A lone tryptophan, set in a helix beside a leucine and several glutamates, marked the site examined here. It belonged to a HicB-like antitoxin domain-containing protein from the bacterial candidate phyla, and the binder was a nanobody of 123 residues.

Target sequence: MKKTGTAHKIYNYIAIFDPAEEGGFNVSFPAFPGCVTFGKTFEEAKGKAREVLGLWLEELFARRERIPMRKSRPIIDEVEVTVRTR

Starting nanobody: QVQLQESGGGLVQAGGSLRVSCAASGRTLSLYSSAWFRQAPGKEREFLAAMDPYGRTYYGDSVRGRFTISRDYAKNSVDLQLDGLRPEDTAVYYCAARLGSRGVLSLESYSYWGQGTQVTVSS

The predicted pose of the binder on its target:
Amino acid sequence: MKKTGTAHKIYNYIAIFDPAEEGGFNVSFPAFPGCVTFGKTFEEAKGKAREVLGLWLEELFARRERIPMRKSRPIIDEVEVTVRTR
Amino acid sequence: QVQLQESGGGLVQAGGSLRVSCAASGRTLSLYSSAWFRQAPGKEREFLAAMDPYGRTYYGDSVRGRFTISRDYAKNSVDLQLDGLRPEDTAVYYCAARLGSRGVLSLESYSYWGQGTQVTVSS
């Protein structure tokens, strides 16, 4: 027998893990300015990234605010140029 | 949701020190920017100090060098050490928090507030 239950959706957003000068990783989400955290190790930073993103989305839902939607994944690449510096 | 409760206020003589504490429940403060504000009668609420989730600290000009913000992760609290107190520091001291980091100096950016603790500095 299937009972009515809480619906859950899976959300995927890019997180940036930026090595901090004093060690560890500063975490941010380009889609959510201000959604940030920190971990002393990459594993801790990953765990806290999931936690803060989850809480951020819960607050947006509670306030009935729009959730950024992406139709396609961004491409991150390097672009090389040579420039005259003097 | 996070709930905040200040403590440690009281009466102190000028030049003295106090430590005010803000205990959080419901969520760990490590994911939040935490701040202290104060409000004297008839004045606007004033920014004192903040710490963001990166551990960066911010201080208002009137209290720089005298007040020190710290966080105790084991107690899930954010504390403000008040040194060199003056009569003009008399106010209600409020703890505030918001998820992540955005507008850490701005009163309107904070979503969660404590009820305040009174600090009174006598001459």
């Amino acid at each position: 027998m299937k009972k009515t239950g809480t619906a859950h959706k899976i959300y995927n957003y890019i997180a940036i893990f930026d090595p901090a000068e004093e060690g560890g990783f500063n975490v941010s989400f380009p889609a959510f300015p201000g959604c940030v955290t920190f971990g002393k190790t990459f594993e801790e930073a990953k765990g806290k990234a999931r936690e803060v993103l989850g809480l951020w989305l819960e607050e947006l839902f509670a306030r009935r605010e729009r959730i950024p939607m992406r139709k396609s994944r961004p491409i991150i690449d390097e672009v090389e140029v040579t420039v005259r510096t003097r | 949701q996070v709930q905040l409760q200040e403590s440690g206020g009281g009466l102190v003589q000028a030049g003295g020190s106090l430590r005010v504490s803000c205990a959080a429940s419901g969520r760990t403060l490590s994911l939040y920017s935490s701040a202290w504000f104060r409000q004297a009668p008839g004045k606007e609420r004033e920014f004192l100090a903040a710490m963001d989730p990166y551990g960066r600290t911010y201080y208002g000009d009137s209290v720089r060098g005298r007040f020190t913000i710290s966080r105790d992760y084991a107690k899930n609290s954010v504390d403000l050490q008040l040194d060199g107190l003056r009569p003009e520091d008399t106010a209600v001291y409020y703890c505030a928090a918001r998820l992540g980091s955005r507008g850490v100096l701005s009163l309107e950016s904070y979503s969660y507030w404590g009820q305040g603790t009174q600090v009174t500095v006598s001459s």

All structures and outcomes were computed, and none was confirmed by experiment. Residues are numbered sequentially along each chain, without an antibody scheme.

At the outset, the nanobody's CDR1 lay against the target helix and its CDR2 against the strands bearing Asn26 and Val36. CDR3 reached from the target's tryptophan, Trp56, to its loop at Pro33 and Gly34. Each variant was made from the best design so far, the incumbent.

The first mutation, S101N, changed a CDR3 serine whose backbone hydrogen-bonded to that of target Gly34. Relative to the starting design, it was predicted to benefit binding. Asn101 kept the bond and also rested against target Val36, which may have helped. This variant became the incumbent.

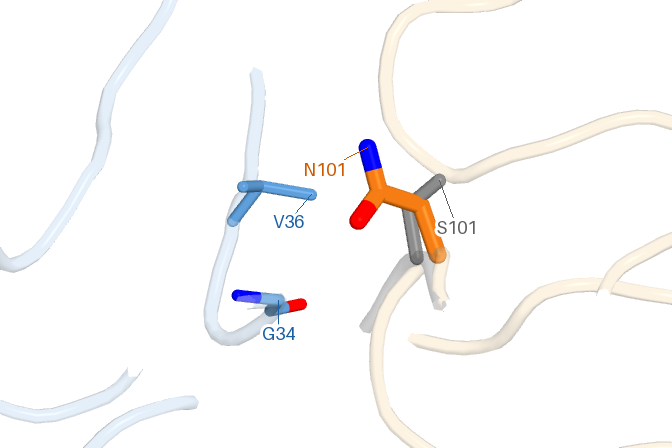
S101N beside target Gly34 and Val36, with the old side chain gray, the new one orange and target residues blue. Throughout, dashed lines are the polar contacts of just the one model drawn; the discussion ignores those that don't recur across predictions.

Y32S replaced a CDR1 tyrosine that only grazed target Leu55. With it, the binder's modelled hold loosened. Ser32 found no lasting contact, and binder Tyr112 lost its hydrogen bond to target Glu59, suggesting that the ring had helped to position other binder residues.

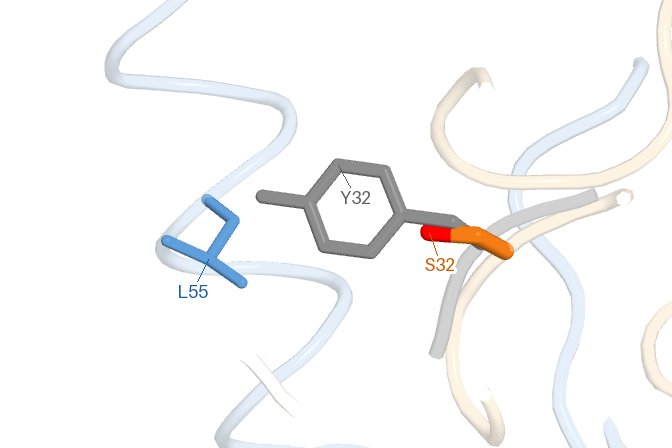
Y32S beside target Leu55.

In CDR2, Y54H altered a tyrosine that lay against target Asn26, Val36 and Thr37 and hydrogen-bonded to the Val27 backbone. The prediction flagged a loss of affinity. His54 bonded to the backbones of Val27 and Thr37 but no longer packed against Thr37. CDR1 gained polar contacts, while binder Leu31 lost target Lys48 and binder Leu99 and Tyr112 lost contacts with Glu59. The new bonds apparently did not repay these losses.

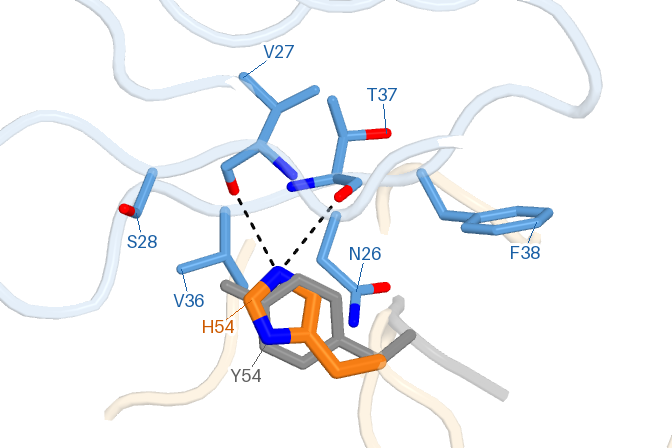
Y54H among target Asn26, Val27, Val36 and Thr37.

The next variant combined Y54L, at the same tyrosine, with G100D, at a CDR3 glycine that brushed target Gly34 and Trp56. Versus the incumbent, it was predicted to bind better. Leu54 kept the strand packing without the Val27 bond, and Asp100 settled against Gly34 and Trp56. Binder Arg102 regained its original hydrogen bond to the target Pro33 backbone. Binder Tyr32 and Tyr112 packed against target Leu55 and Glu59, respectively, although binder Leu99 left Val52. Both mutations were carried forward, and neither could be credited alone.

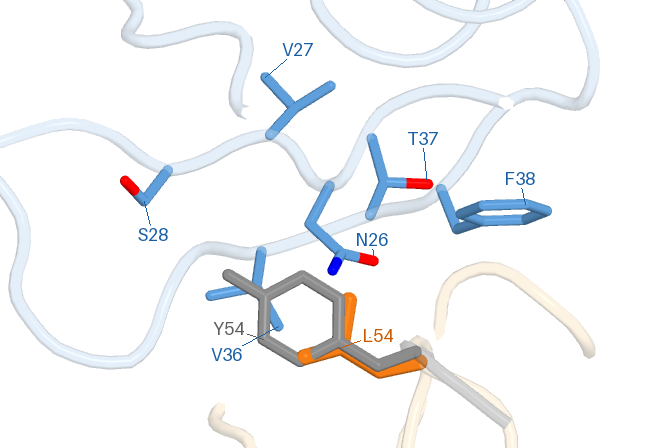
Y54L among target Asn26, Val27, Val36 and Thr37.

D100A removed the carboxylate from the residue now adjoining target Gly34 and Trp56. Carrying it, the binder was expected to bind worse than the incumbent. Alanine still touched both residues, but the bond from binder Arg102 to target Pro33 disappeared. Aspartate may have held CDR3 in a shape that allowed this bond.

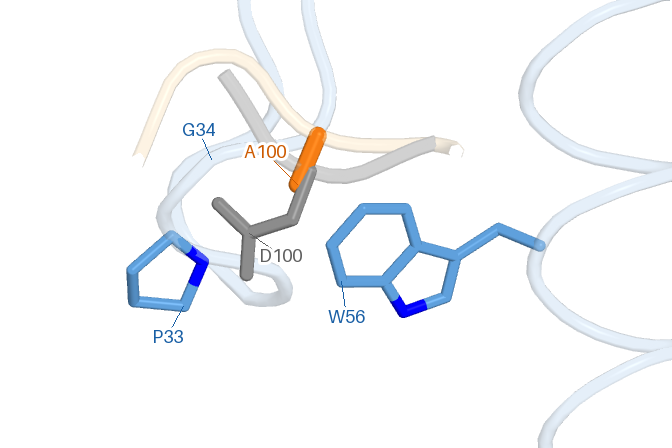
D100A beside target Pro33, Gly34 and Trp56.

L31S shortened a CDR1 leucine seated against Lys48, Glu51, Val52 and Leu55 of the target helix. Once it was introduced, the computed interaction weakened. Serine scarcely reached the target, and was probably too small and polar to cover this patch, where even the charged residues offered nonpolar stems.

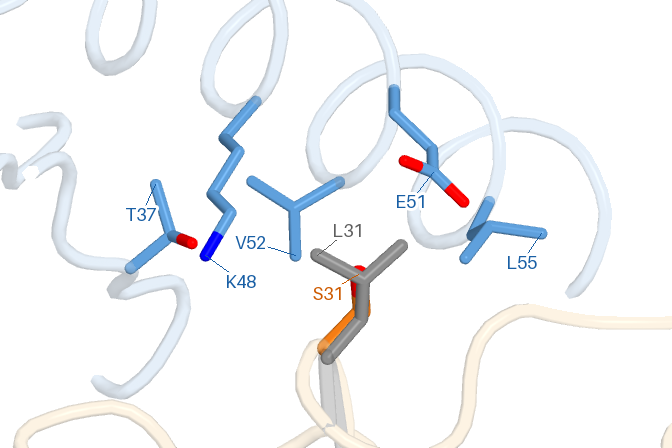
L31S facing target Lys48, Glu51, Val52 and Leu55.

N101S restored serine where asparagine had bonded to the target Gly34 backbone and leaned on Gly34 and Val36. The reversion was predicted to be roughly neutral, and Asn101 stayed. Serine lost the packing but kept the backbone bond and added another to Gly34. The earlier advantage of asparagine thus seemed to depend on the surrounding sequence.

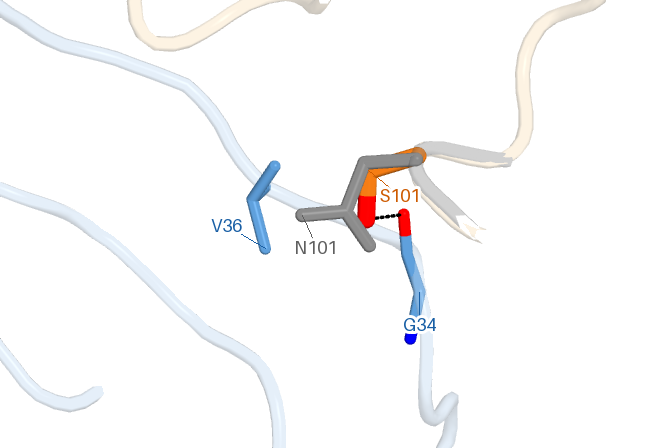
N101S beside target Gly34 and Val36.

L99V and D100S together shortened the CDR3 leucine on target Leu55, Trp56 and Glu59 and the aspartate on Gly34 and Trp56. With this pair, the predicted hold slackened. Val99 missed target Leu55, and although Ser100 kept its contacts, binder Arg102 lost its bond to Pro33. Either loss could have been responsible.

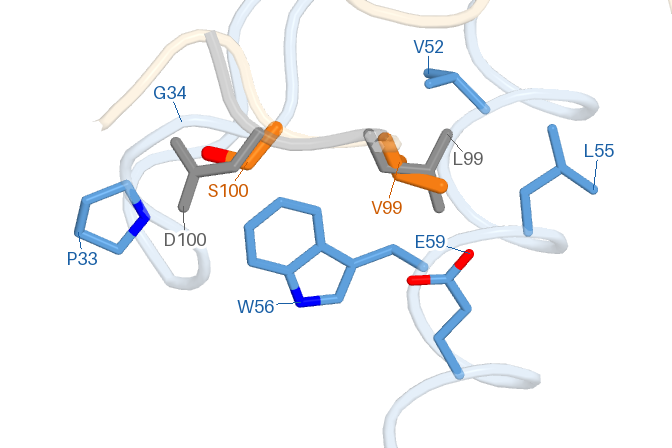
L99V and D100S beside target Gly34, Leu55, Trp56 and Glu59.

Y112V replaced a CDR3 tyrosine that both lay against target Glu59 and hydrogen-bonded to it. The prediction signalled lower affinity. Valine made no stable contact, presumably because it had neither the ring's reach nor a hydroxyl to offer the carboxylate.

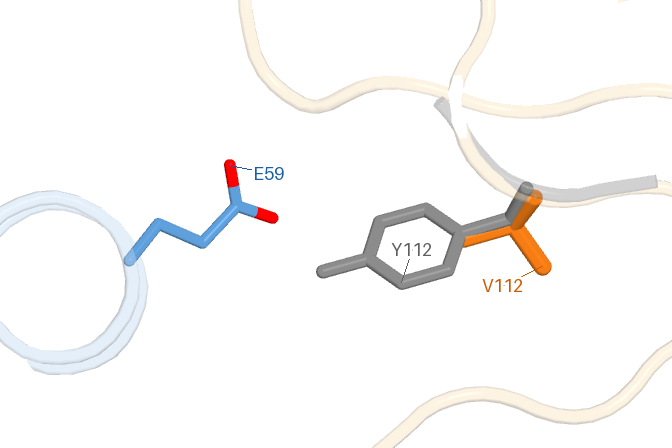
Y112V beside target Glu59.

D100L put a hydrophobic side chain in place of the aspartate beside target Gly34 and Trp56. Versus the incumbent, it was computed to bind far worse. Leu100 left Gly34 and lay against target Trp56, Glu59 and Arg63. Binder Asn101 and Arg102 lost their bonds to the target loop, and Arg102 paired with target Glu65 while approaching the like charge of Arg63. Leucine appeared to have drawn CDR3 away from its backbone anchors.

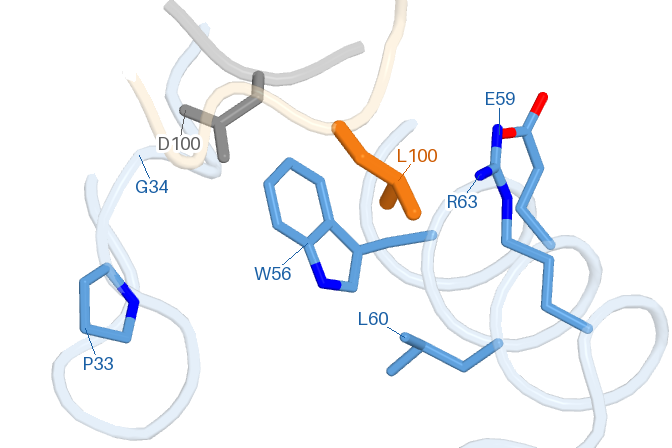
D100L among target Gly34, Trp56, Glu59 and Arg63.

L31N and L54V together changed the leucine on the target helix and the leucine on target Asn26, Val36 and Thr37. Carrying both, the nanobody was predicted to bind far worse than the incumbent. Asn31 hydrogen-bonded to target Thr37 and Glu51 but packed only against Val52, and Val54 fell short of Thr37. Reduced nonpolar coverage was a likely cause, though the share of each mutation was unknown.

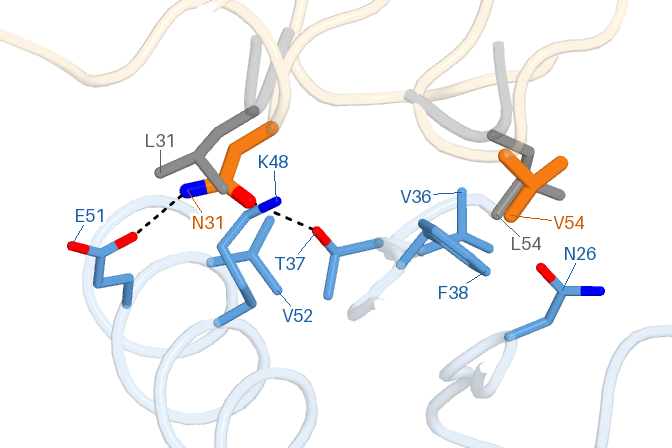
L31N and L54V beside target Val36, Thr37, Glu51 and Val52.

G55R added a long, positive side chain at a CDR2 glycine that had no lasting contact with the target. Once it was introduced, the modelled interaction strengthened. Arg55 lay against target Glu22 and Phe38 and formed a salt bridge with Glu22, probably helping by widening the interface. This variant became the incumbent.

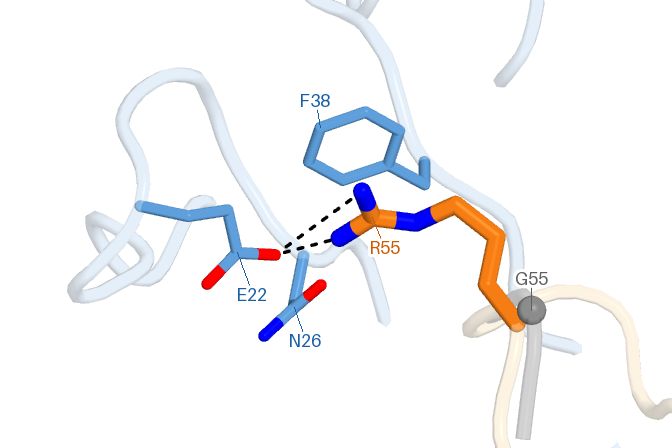
G55R beside target Glu22, Asn26 and Phe38.

P53D and Y112D placed aspartates at the CDR2 proline resting on target Val36 and the tyrosine bonded to target Glu59. Relative to the incumbent, the pair was predicted to be highly detrimental to binding. The binder could not be placed reliably, so its contacts were unknown. Charge against nonpolar Val36 and repulsion from Glu59 were both plausible causes.

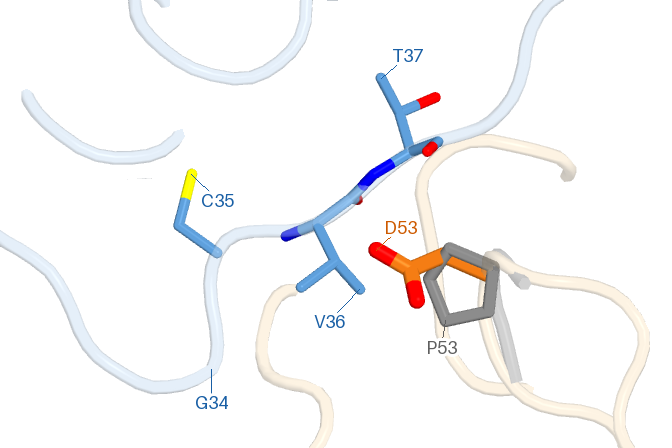
P53D near target Val36 and Thr37, with the variant laid onto the incumbent's pose.

L99I moved the branch point of the side chain lying on target Leu55, Trp56 and Glu59. With it, the computed hold was essentially unchanged, and Leu99 stayed. Isoleucine kept these contacts and added target Val52; its similar size and hydrophobicity probably made it an even exchange.

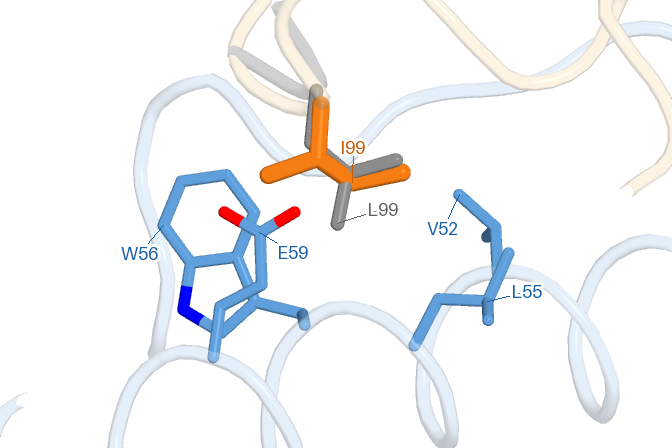
L99I facing target Val52, Leu55, Trp56 and Glu59.

N101G removed the side chain that leaned on target Gly34 and Val36. The prediction indicated little change in affinity, and Asn101 was retained. Glycine kept only the backbone bond to Gly34, suggesting that the main chain did most of the work here.

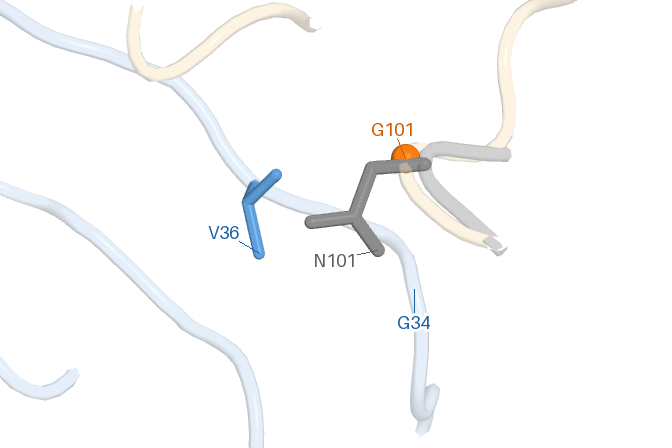
N101G beside target Gly34 and Val36.

D100R reversed the charge of the residue adjoining target Gly34 and Trp56. Versus the incumbent, it was expected to bind far worse. Arg100 stayed on Trp56 and paired with target Glu65, but sat near the positive Arg63, while binder Asn101 and Arg102 lost their bonds to the target loop. Since uncharged leucine had broken the same bonds, repulsion alone seemed an insufficient explanation.

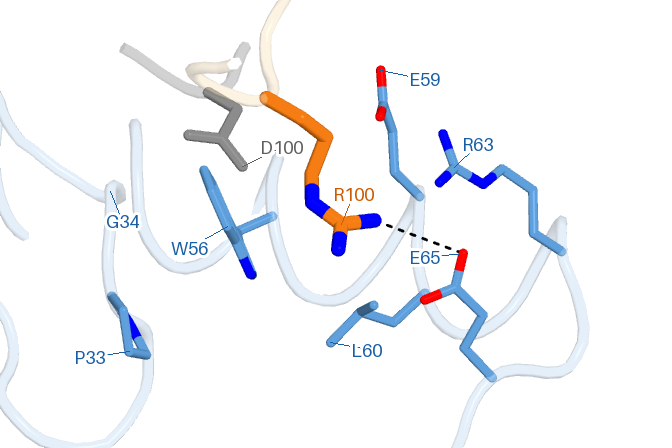
D100R among target Gly34, Trp56, Arg63 and Glu65.

L99Y put an aromatic ring in place of the leucine on target Leu55, Trp56 and Glu59. Carrying it, the nanobody was predicted to bind far worse than the incumbent. Tyrosine touched the same residues and binder Ser111 gained a bond to target Arg63, but binder Asp100 left Gly34 and binder Thr28 lost its bond to Glu51. The ring may have crowded the interface, though the contacts did not fully explain so large a drop.

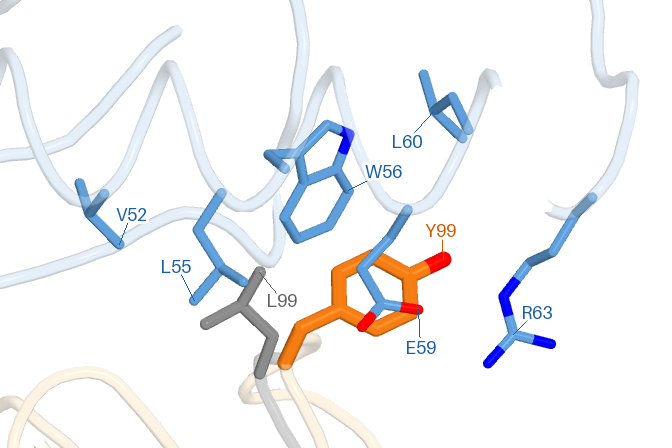
L99Y facing target Leu55, Trp56, Glu59 and Arg63.

The best design overall carried Y54L, G55R, G100D and S101N. Its interface was modelled with confidence, and it was predicted to bind far better than the starting nanobody.

Final nanobody: QVQLQESGGGLVQAGGSLRVSCAASGRTLSLYSSAWFRQAPGKEREFLAAMDPLRRTYYGDSVRGRFTISRDYAKNSVDLQLDGLRPEDTAVYYCAARLDNRGVLSLESYSYWGQGTQVTVSS

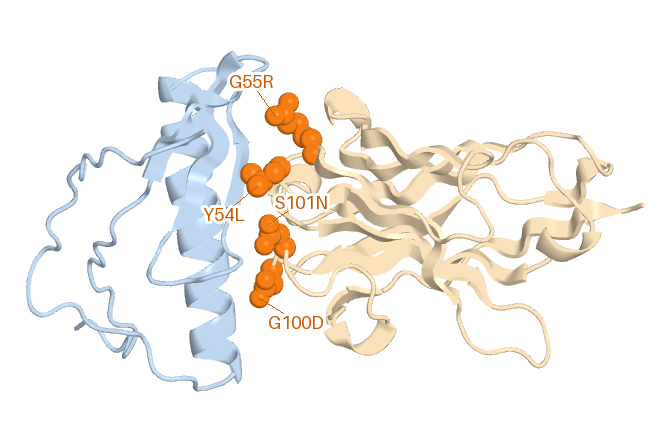
The final complex, with the target pale blue, the binder pale orange and the side chains changed from the start as orange spheres.

For this target, the predictions favored medium-sized aliphatic side chains against the helix: leucine at binder position 31, and leucine or isoleucine at 99, beside target Trp56. They also favored tyrosine at 32 and 112, meeting target Leu55 and Glu59. Binder Pro53 and Leu54 covered the strands around target Val36, and arginine at 55 extended the interface to Glu22 and Phe38. At the target's Pro33 and Gly34, backbone hydrogen bonds appeared to matter most; aspartate at binder position 100 best preserved them, while 101 accepted asparagine, serine or glycine. The predictions disfavored small polar residues at 31 and 32, histidine at 54, tyrosine at 99, loss of the tyrosine at 112, aspartates at 53 and 112 together, and bulky side chains at 100.